Residue replacements in a minibinder against a Eubacteriales heme-binding protein

The starting design was a 64-residue minibinder that set one helix and four strands against a heme-binding protein from Eubacteriales. Every structure and every statement about binding here came from computation rather than experiment.

Target sequence: MNKLYMKATLTLEAAKVISSAAEAEAEKNGWAVAIAVTDDRGELIHFIRKDNTTNAAVGIAQKKAFHAANYRRNTIFHEKLLAEGSENIGVLSLPDCMPIEGGIPLIYKGNVIGAIGVSGVASNDDGRVAQKGSEAFEKLMAD

Starting design: SYSIRLTPAQARRSAATIRDMMAEQGQEPEDPDTLTLKLRRGNRLIIPTLRGDELRHDERDLDQ

This is the structural model for those sequences.
């Protein structure tokens, strides 16, 4: 019987690569956003607030990342579930849930290693920024 | 329509979540006692509303 197991965690160096890739997409499009990269528990590792980003976006980006890490789902998954209506409105009562596009779990070999969350512009554009960070993570893991 | 009765803790969490979603969408609460979130899915509008400890679902077709 193994009593302990090893768990990989995201380094600050990797988190910076991820957040920088997301920031580059925001910069290319002229978007003022907040970008949060977290560990597997949704705790912040690295944060970028671009100039002119709304005050609300600072907290919301972190909540999107926290949601993605702890529910192991893109935040858009729960957004779409909520949009189905009826009993799915219960999504709004879930603990630590931020069901708006812009949060993506960073998954390696089936395990959540961290998450990225983005807020500040239209949620679909937040999602595009987050997707670029996710792609940078995937590229890092493939190397 | 559909509704869910929430515990006080659930109601506080739901209110906080809805306010954050409204802020993300650029909406301001119009009534401090009733929080209404408008979500568009194709040609339908899904309207979750929180009043006190009751979370309610309404929806309507959008006029074009």
């Amino acid at each position: 019987m193994n009593k302990l197991y090893m768990k990989a965690t995201l380094t600050l160096e990797a988190a910076k690569v991820i957040s920088s890739a997301a920031e580059a997409e925001a910069e290319k499009n002229g978007w003022a956003v907040a970008i949060a990269v977290t560990d597997d528990r949704g705790e912040l590792i690295h944060f970028i607030r671009k100039d002119n980003t709304t005050n609300a976006a600072v907290g919301i980006a972190q909540k999107k990342a926290f949601h993605a890490a702890n529910y192991r789902r893109n935040t858009i998954f729960h957004e779409k579930l909520l949009a189905e209506g009826s009993e799915n409105i219960g999504v709004l009562s879930l603990p630590d849930c931020m069901p708006i596009e812009g949060g993506i779990p960073l998954i390696y070999k089936g395990n959540v290693i961290g998450a990225i969350g983005v807020s500040g512009v239209a949620s679909n554009d937040d999602g595009r920024v987050a997707q670029k960070g996710s792609e940078a993570f995937e590229k890092l893991m493939a190397d | 329509s559909y509704s869910i009765r929430l515990t006080p803790a659930q109601a506080r969490r739901s209110a906080a979540t809805i306010r954050d979603m409204m802020a993300e969408q650029g909406q301001e609460p119009e009534d401090p006692d009733t929080l209404t979130l408008k979500l568009r899915r194709g040609n339908r509008l899904i309207i979750p509303t929180l009043r006190g400890d009751e979370l309610r679902h309404d929806e309507r077709d959008l006029d074009q």

On the binder's helix, D20 and E24 formed salt bridges with target K63 and K64, respectively, while M21 lay among target L92, M98, P99 and I100. The strands covered the target's surface from L82 to L92, with binder Y2, I4, L55 and H57 gathered around target I89. Each design was made from the best sequence so far, called the parent sequence, and compared with it. All replacements were in the binder.

The D20→A and R41→H replacements together were predicted to be neutral with respect to affinity. Alanine stayed against target K63 and M98 but gave up the salt bridge, while histidine in the second strand kept target A83 and lost E84. The K63 salt bridge thus appeared dispensable in this setting. Neither replacement was kept.

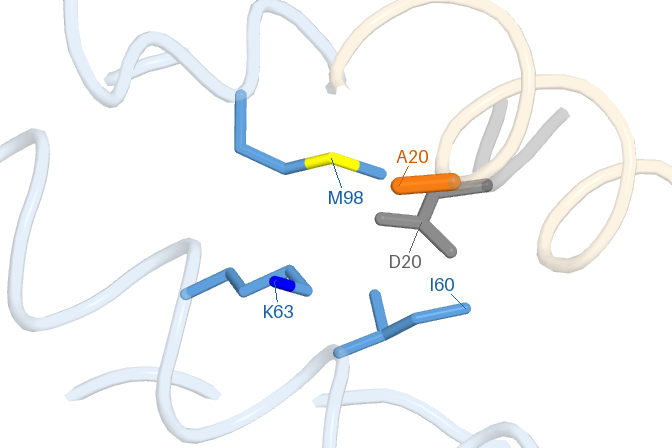
D20→A beside target I60, K63 and M98, with the old side chain in gray, the new one in orange and target residues in blue. In every panel, a dashed line is a polar contact in that particular model; a bond that most other predictions lack is treated as absent in the text.

I46→L probably made no real difference to modelled affinity. Both side chains reached target A83 from the third strand, as might be expected of hydrophobic isomers, and the parent sequence stood.

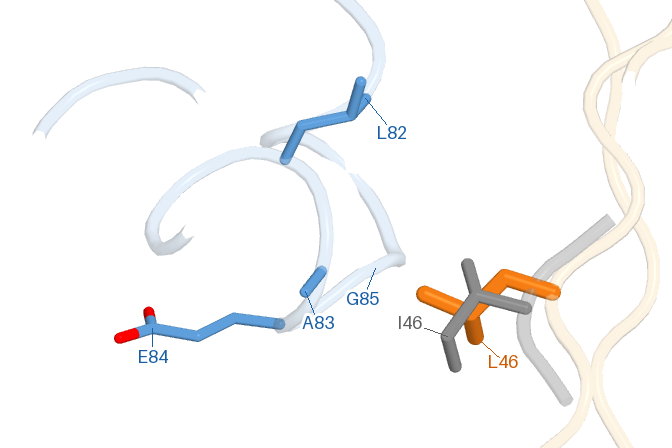
I46→L with target L82, A83, E84 and G85.

For this binder, E24→R with R56→H greatly hindered predicted binding. Arginine retained target I60 and I100 and hydrogen-bonded to the V121 backbone, but put a positive charge near K64, formerly a salt-bridge partner. Position 56 only grazed target I89 in either form, so the charge reversal was the likelier cause, although it was not tested alone.

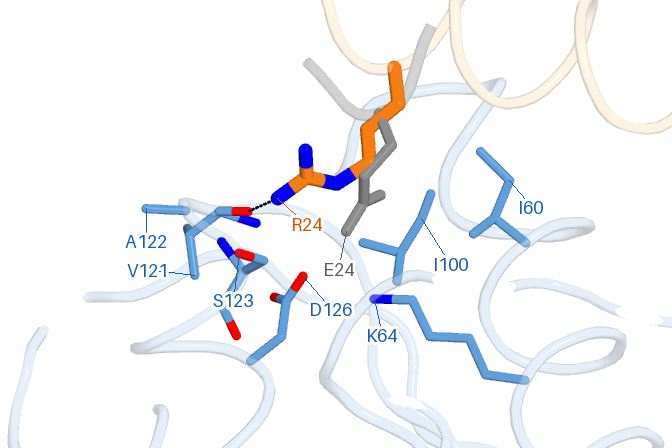
E24→R among target I60, K64, I100, V121 and S123.

Per the model, L39→H with R44→K probably boosted affinity. Leucine had rested against target L82, whereas histidine hydrogen-bonded to target E79 and touched I100. Lysine in the third strand gained a hydrogen bond to the target A83 backbone, where arginine had made no lasting contact. Either new polar interaction could have contributed, and this design became the parent sequence.

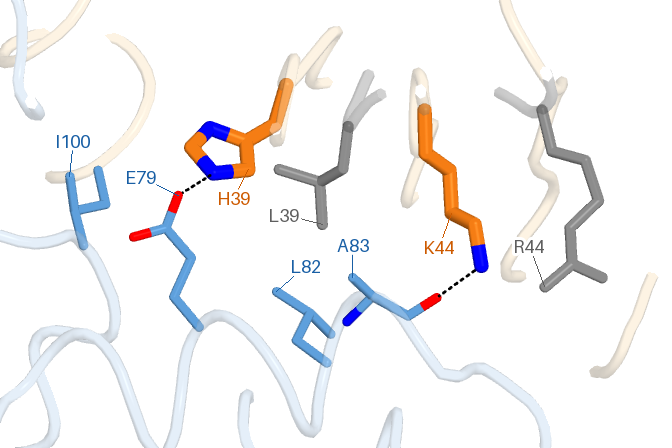
L39→H and R44→K with target E79, L82, A83 and I100.

The variant carrying S14→M and R41→K was predicted to bind about as tightly as the parent sequence. Methionine exchanged a hydrogen bond to the target L92 backbone for packing against L92 and S93. Lysine no longer sat near the like charge of target K80 and formed salt bridges with E79 and E101. These attractive-looking contacts brought no net benefit, and the pair was dropped.

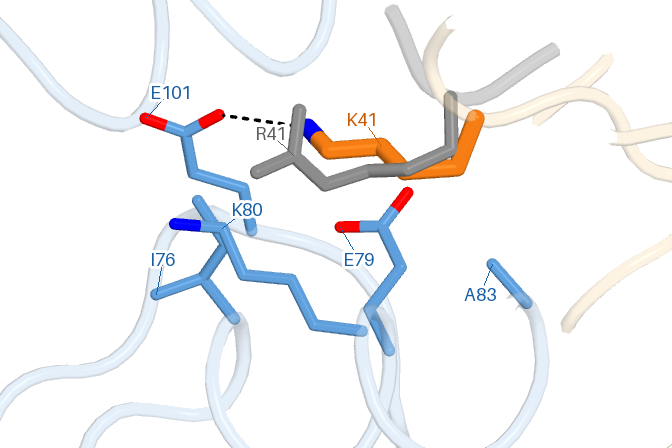
R41→K with target I76, E79, K80, A83 and E101.

When the binder took on D20→M and H39→L, the computed result was weaker binding. Methionine added contact with target I60 but could not pair with the charge of K63. Leucine returned to target L82 and forfeited the E79 hydrogen bond. Because losing the K63 salt bridge had been tolerated earlier, the result suggested a role for binder H39, without isolating it.

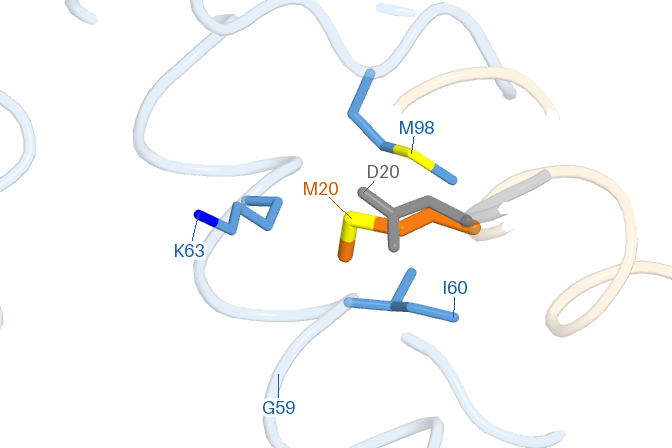
D20→M near target G59, I60, K63 and M98.

Together, Y2→K, A23→G, I46→A and P48→L sharply reduced predicted affinity. Tyrosine in the first strand had covered target S86, E87 and I89, but lysine reached only S86, and alanine at 46 lost target A83. Position 23 remained marginal. Leucine at 48 added target L82 and I89, apparently too little to offset the other changes.

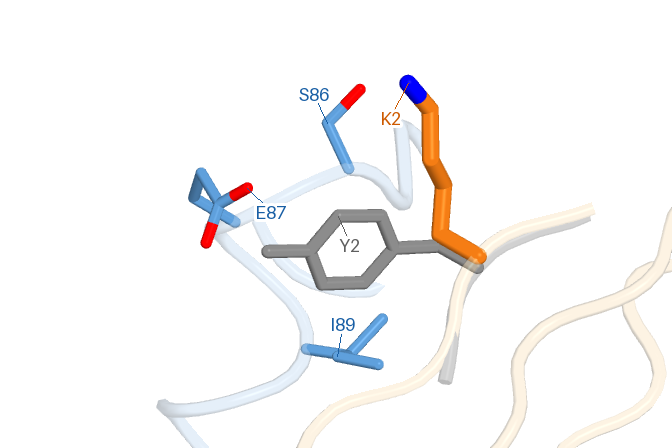
Y2→K beside target S86, E87 and I89.

The modelled effect of A23→M with L55→A was probably a large loss in affinity. Methionine reached target A56, but shortening residue 55 in the fourth strand removed its contacts with target I89 and L92. The binder shifted, and its Y2 left the target loop. Loss of a hydrophobic anchor at 55 was a plausible explanation.

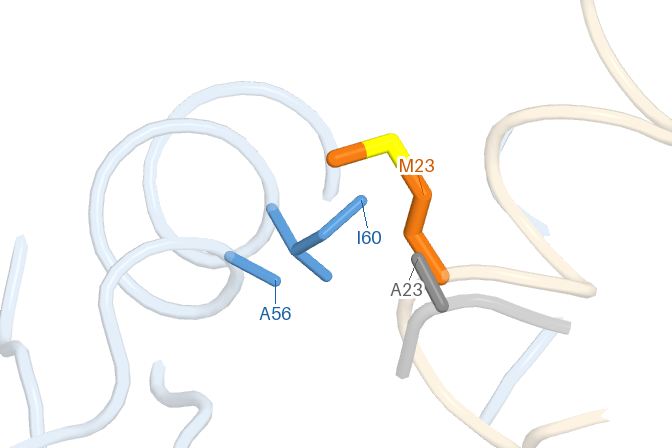
A23→M with target A56 and I60.

Combining D20→T and I46→M severely hindered predicted binding. The original residues had engaged target K63 and M98 from the helix and A83 from the third strand. The new design could not be placed reliably on the target, so contacts could not explain the result.

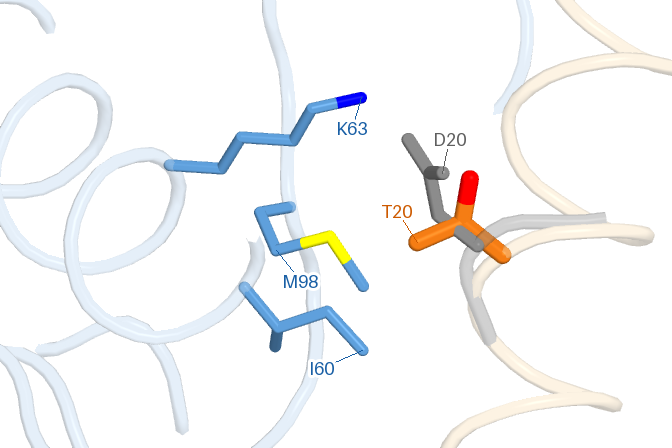
D20→T with target I60, K63 and M98.

According to the model, E59→P probably lowered affinity by a wide margin. Glutamate had only brushed target A83, and proline made no stable contact, yet the binder shifted and its Y2 lost target S86, E87 and I89. Proline lacks a backbone amide hydrogen and restricts backbone geometry, so it may have distorted the fourth strand.

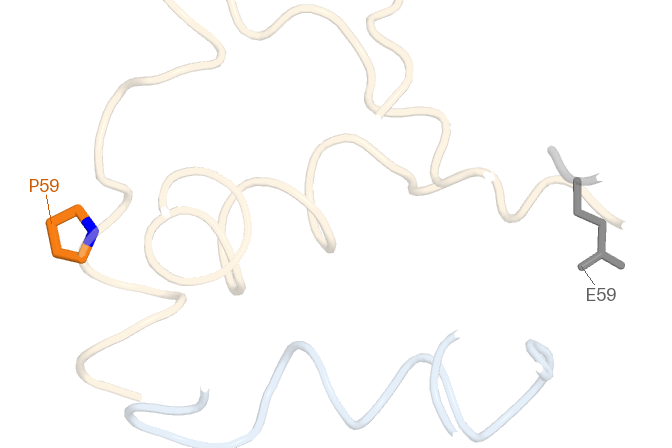
E59→P, with the old binder laid onto the new pose and no target residue close enough to draw.

The design with D20→V and E24→M was predicted to bind far less tightly than the parent sequence. It removed both acidic partners of target K63 and K64, and no dependable binding arrangement emerged. The two charges may have helped to position the helix, though their separate effects were unresolved.

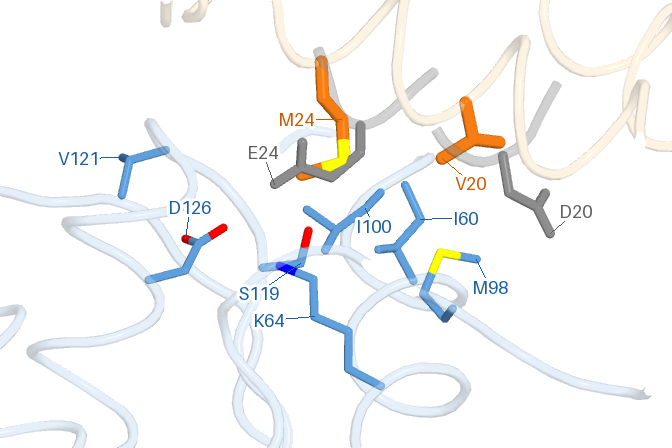
E24→M and D20→V with target I60, K64, M98 and I100.

Introducing H57→M improved computed binding. Histidine had hydrogen-bonded to the target L82 backbone and touched G85 and I89, whereas methionine lay against L82 and I89. A flexible nonpolar side chain probably suited these two aliphatic residues better. Elsewhere, binder T17 gained a hydrogen bond to the target C97 backbone, and binder R41 a salt bridge with target E101. M57 was carried forward.

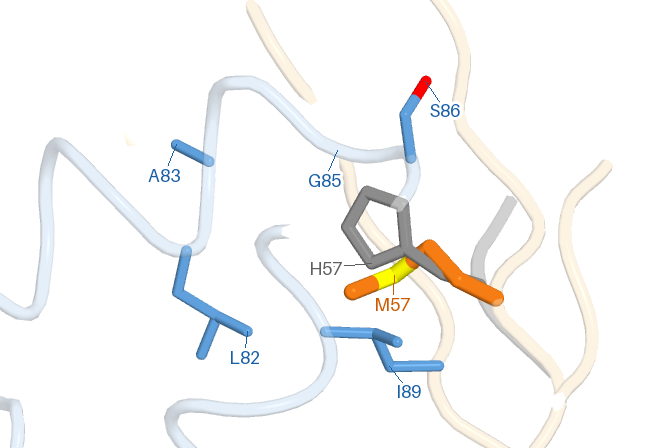
H57→M among target L82, A83, G85, S86 and I89.

The S1→G replacement was neutral with respect to predicted affinity. Neither residue made lasting contact with the target from the binder's N-terminus, and serine was retained.

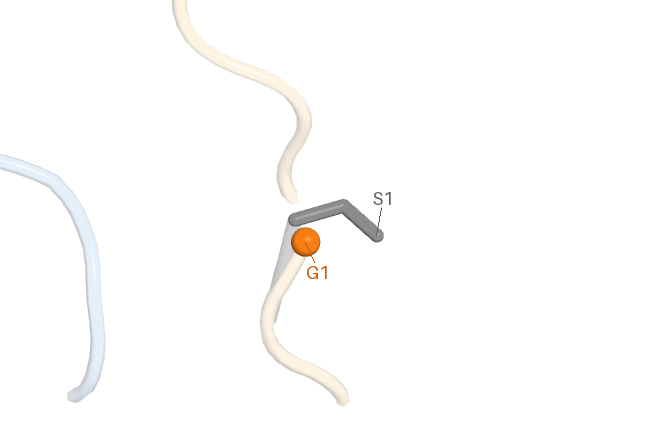
S1→G, with no target residue near enough to be drawn.

For S14→G, I18→V, Q25→H and M57→Y, the prediction was a probable steep loss in affinity. The parent residues had contacted target L92 and I100 from the helix, and L82 and I89 from the fourth strand. No trustworthy complex was obtained. Glycine may have loosened the helix or tyrosine crowded its site, but no single replacement could be blamed.

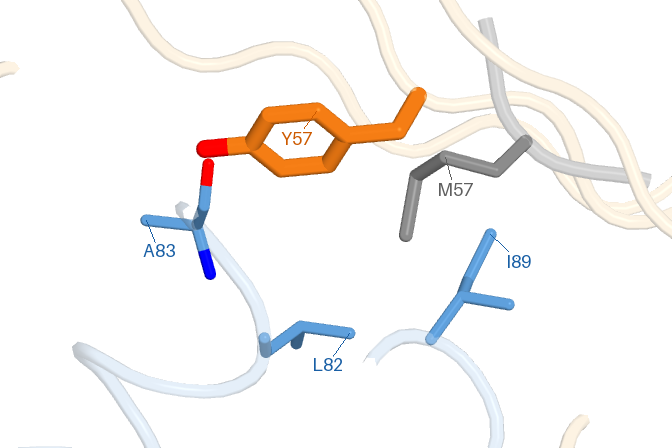
M57→Y with target L82, A83 and I89.

On its own, E24→F hindered modelled binding. Phenylalanine kept target I60 and I100 and reached S123, but lost M98 and the K64 salt bridge. All three replacements tried at 24 removed the acid and appeared in poorer designs, suggesting that pairing with K64 outweighed any repulsion from nearby target D126.

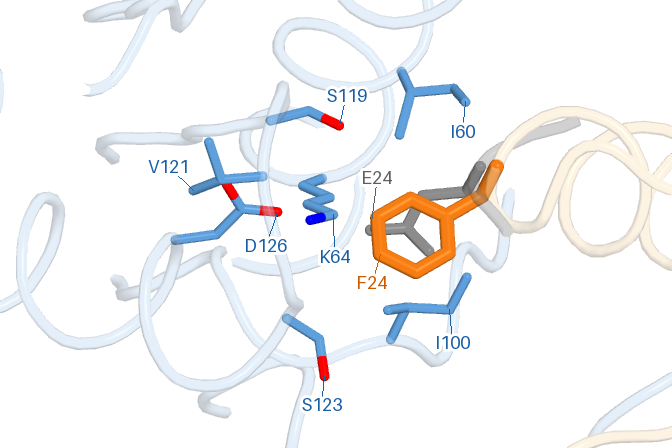
E24→F among target I60, K64, I100, S123 and D126.

Per the model, Y2→S, I4→V, S14→Q and P48→Y probably lowered affinity greatly. The smaller residues at 2 and 4 both lost target I89, leaving only a faint contact between serine and target S86. Glutamine hydrogen-bonded to target S93, and tyrosine at 48 to the L82 backbone. These bonds seemingly could not make up for the first strand's lost packing, although added bulk at 48 might also have hurt.

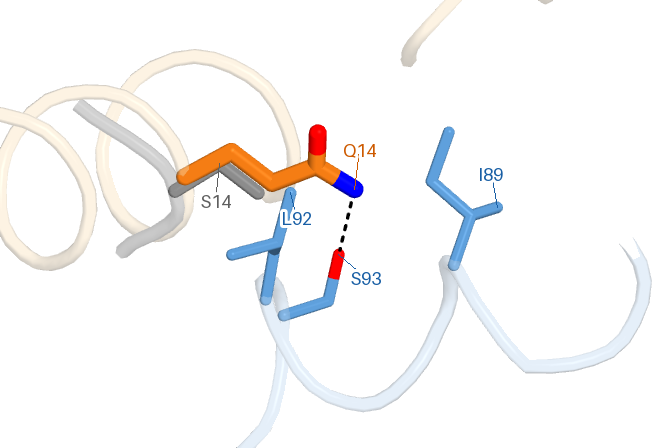
S14→Q beside target I89, L92 and S93.

The variant combining S14→A, R41→H, P48→A and E59→V was predicted to bind more tightly than the parent sequence. Alanine at 14, a good helix former, touched target S93 in place of serine's hydrogen bond to the L92 backbone. Histidine at 41 gave up the salt bridge with target E101, but hydrogen-bonded to E79 and lay against K80 without arginine's charge repulsion. Alanine at 48 largely withdrew from target L92, while valine at 59, well suited to a strand, covered target A83 as well as G85. The gain could not be apportioned, and R41→H had earlier been part of a neutral pair. All four entered the parent sequence.

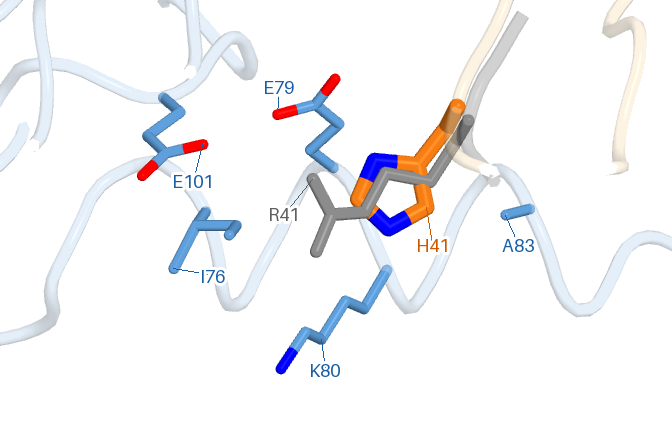
R41→H with target I76, E79, K80, A83 and E101.

When the binder took on I4→S, D20→Y, H39→I and A48→V, the result was a large loss of predicted binding. Serine scarcely reached target I89, tyrosine lacked the K63 salt bridge, and isoleucine lost target I100 and the E79 hydrogen bond. Valine regained target L92, but weakening three other sites together probably outweighed that contact.

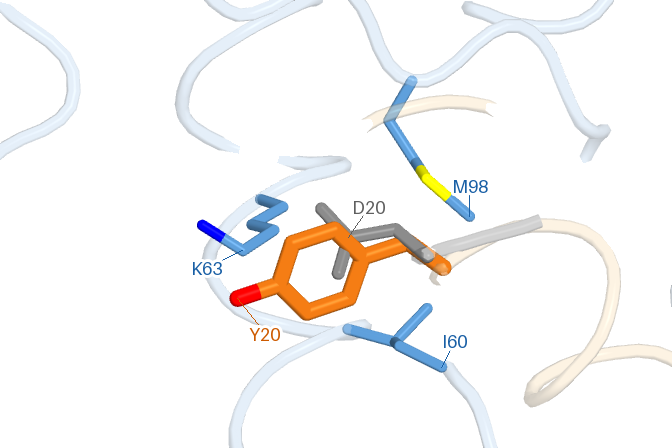
D20→Y near target I60, K63 and M98.

The Y2→L, R13→M, I46→Y and M57→I replacements strongly reduced expected affinity. Leucine lost target E87, and methionine at 13 stayed beside target S93 and P95 without arginine's hydrogen bond to the S93 backbone. Tyrosine kept target L82 but not A83, and isoleucine at 57 retained only I89. Binder V59 also lost target A83 and G85, suggesting that the strands fitted less closely overall.

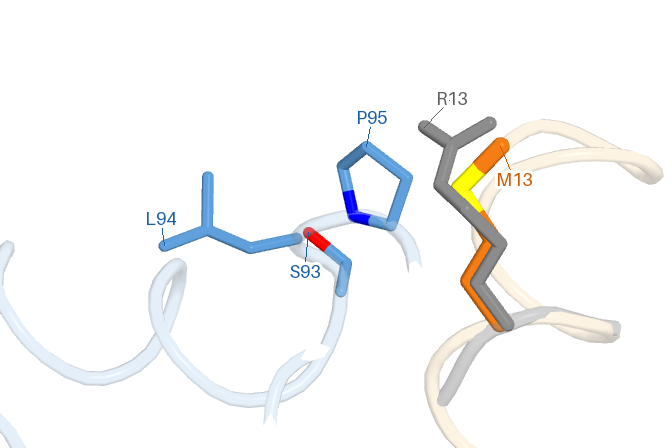
R13→M with target S93, L94 and P95.

The best design overall carried S14→A, L39→H, R41→H, R44→K, P48→A, H57→M and E59→V. It was predicted to bind far better than the starting design, and its interface was modelled with confidence.

Final design: SYSIRLTPAQARRAAATIRDMMAEQGQEPEDPDTLTLKHRHGNKLIIATLRGDELRMDVRDLDQ

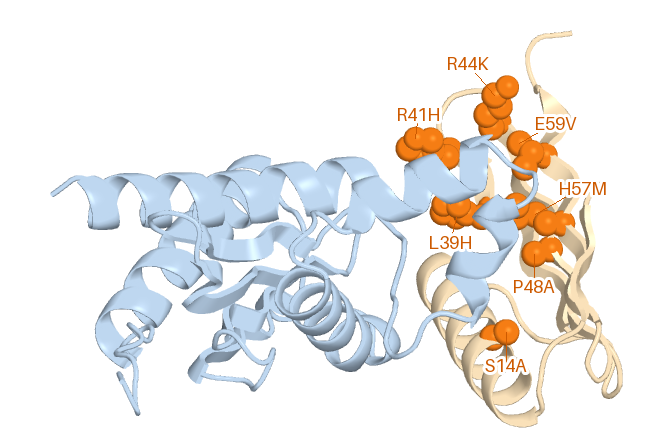
The final complex, with the target in pale blue, the binder in pale orange and side chains that differ from the start as orange spheres.

Overall, the predictions favored hydrophobic cover over target L82, A83, I89 and L92, supplied by binder Y2, I4, I46, L55, M57 and V59. Methionine at 57 was the only gain traced to a single replacement, and leucine served as well as isoleucine at 46. Near target E79, the favored design offered hydrogen-bonding histidines at 39 and 41, with binder K44 alongside target A83. On the helix, the predictions favored an acid at 24 opposite target K64, while the untested binder M21 covered target M98, P99 and I100. Binder D20 paired with target K63, though alanine was tolerated there in one design. The predictions argued against proline at 59 and removal of the acid at 24. On the weaker evidence of combined replacements, they also disfavored smaller side chains at 2, 4 and 55, bulky or branched ones at 20 and 48, and aliphatic ones at 39.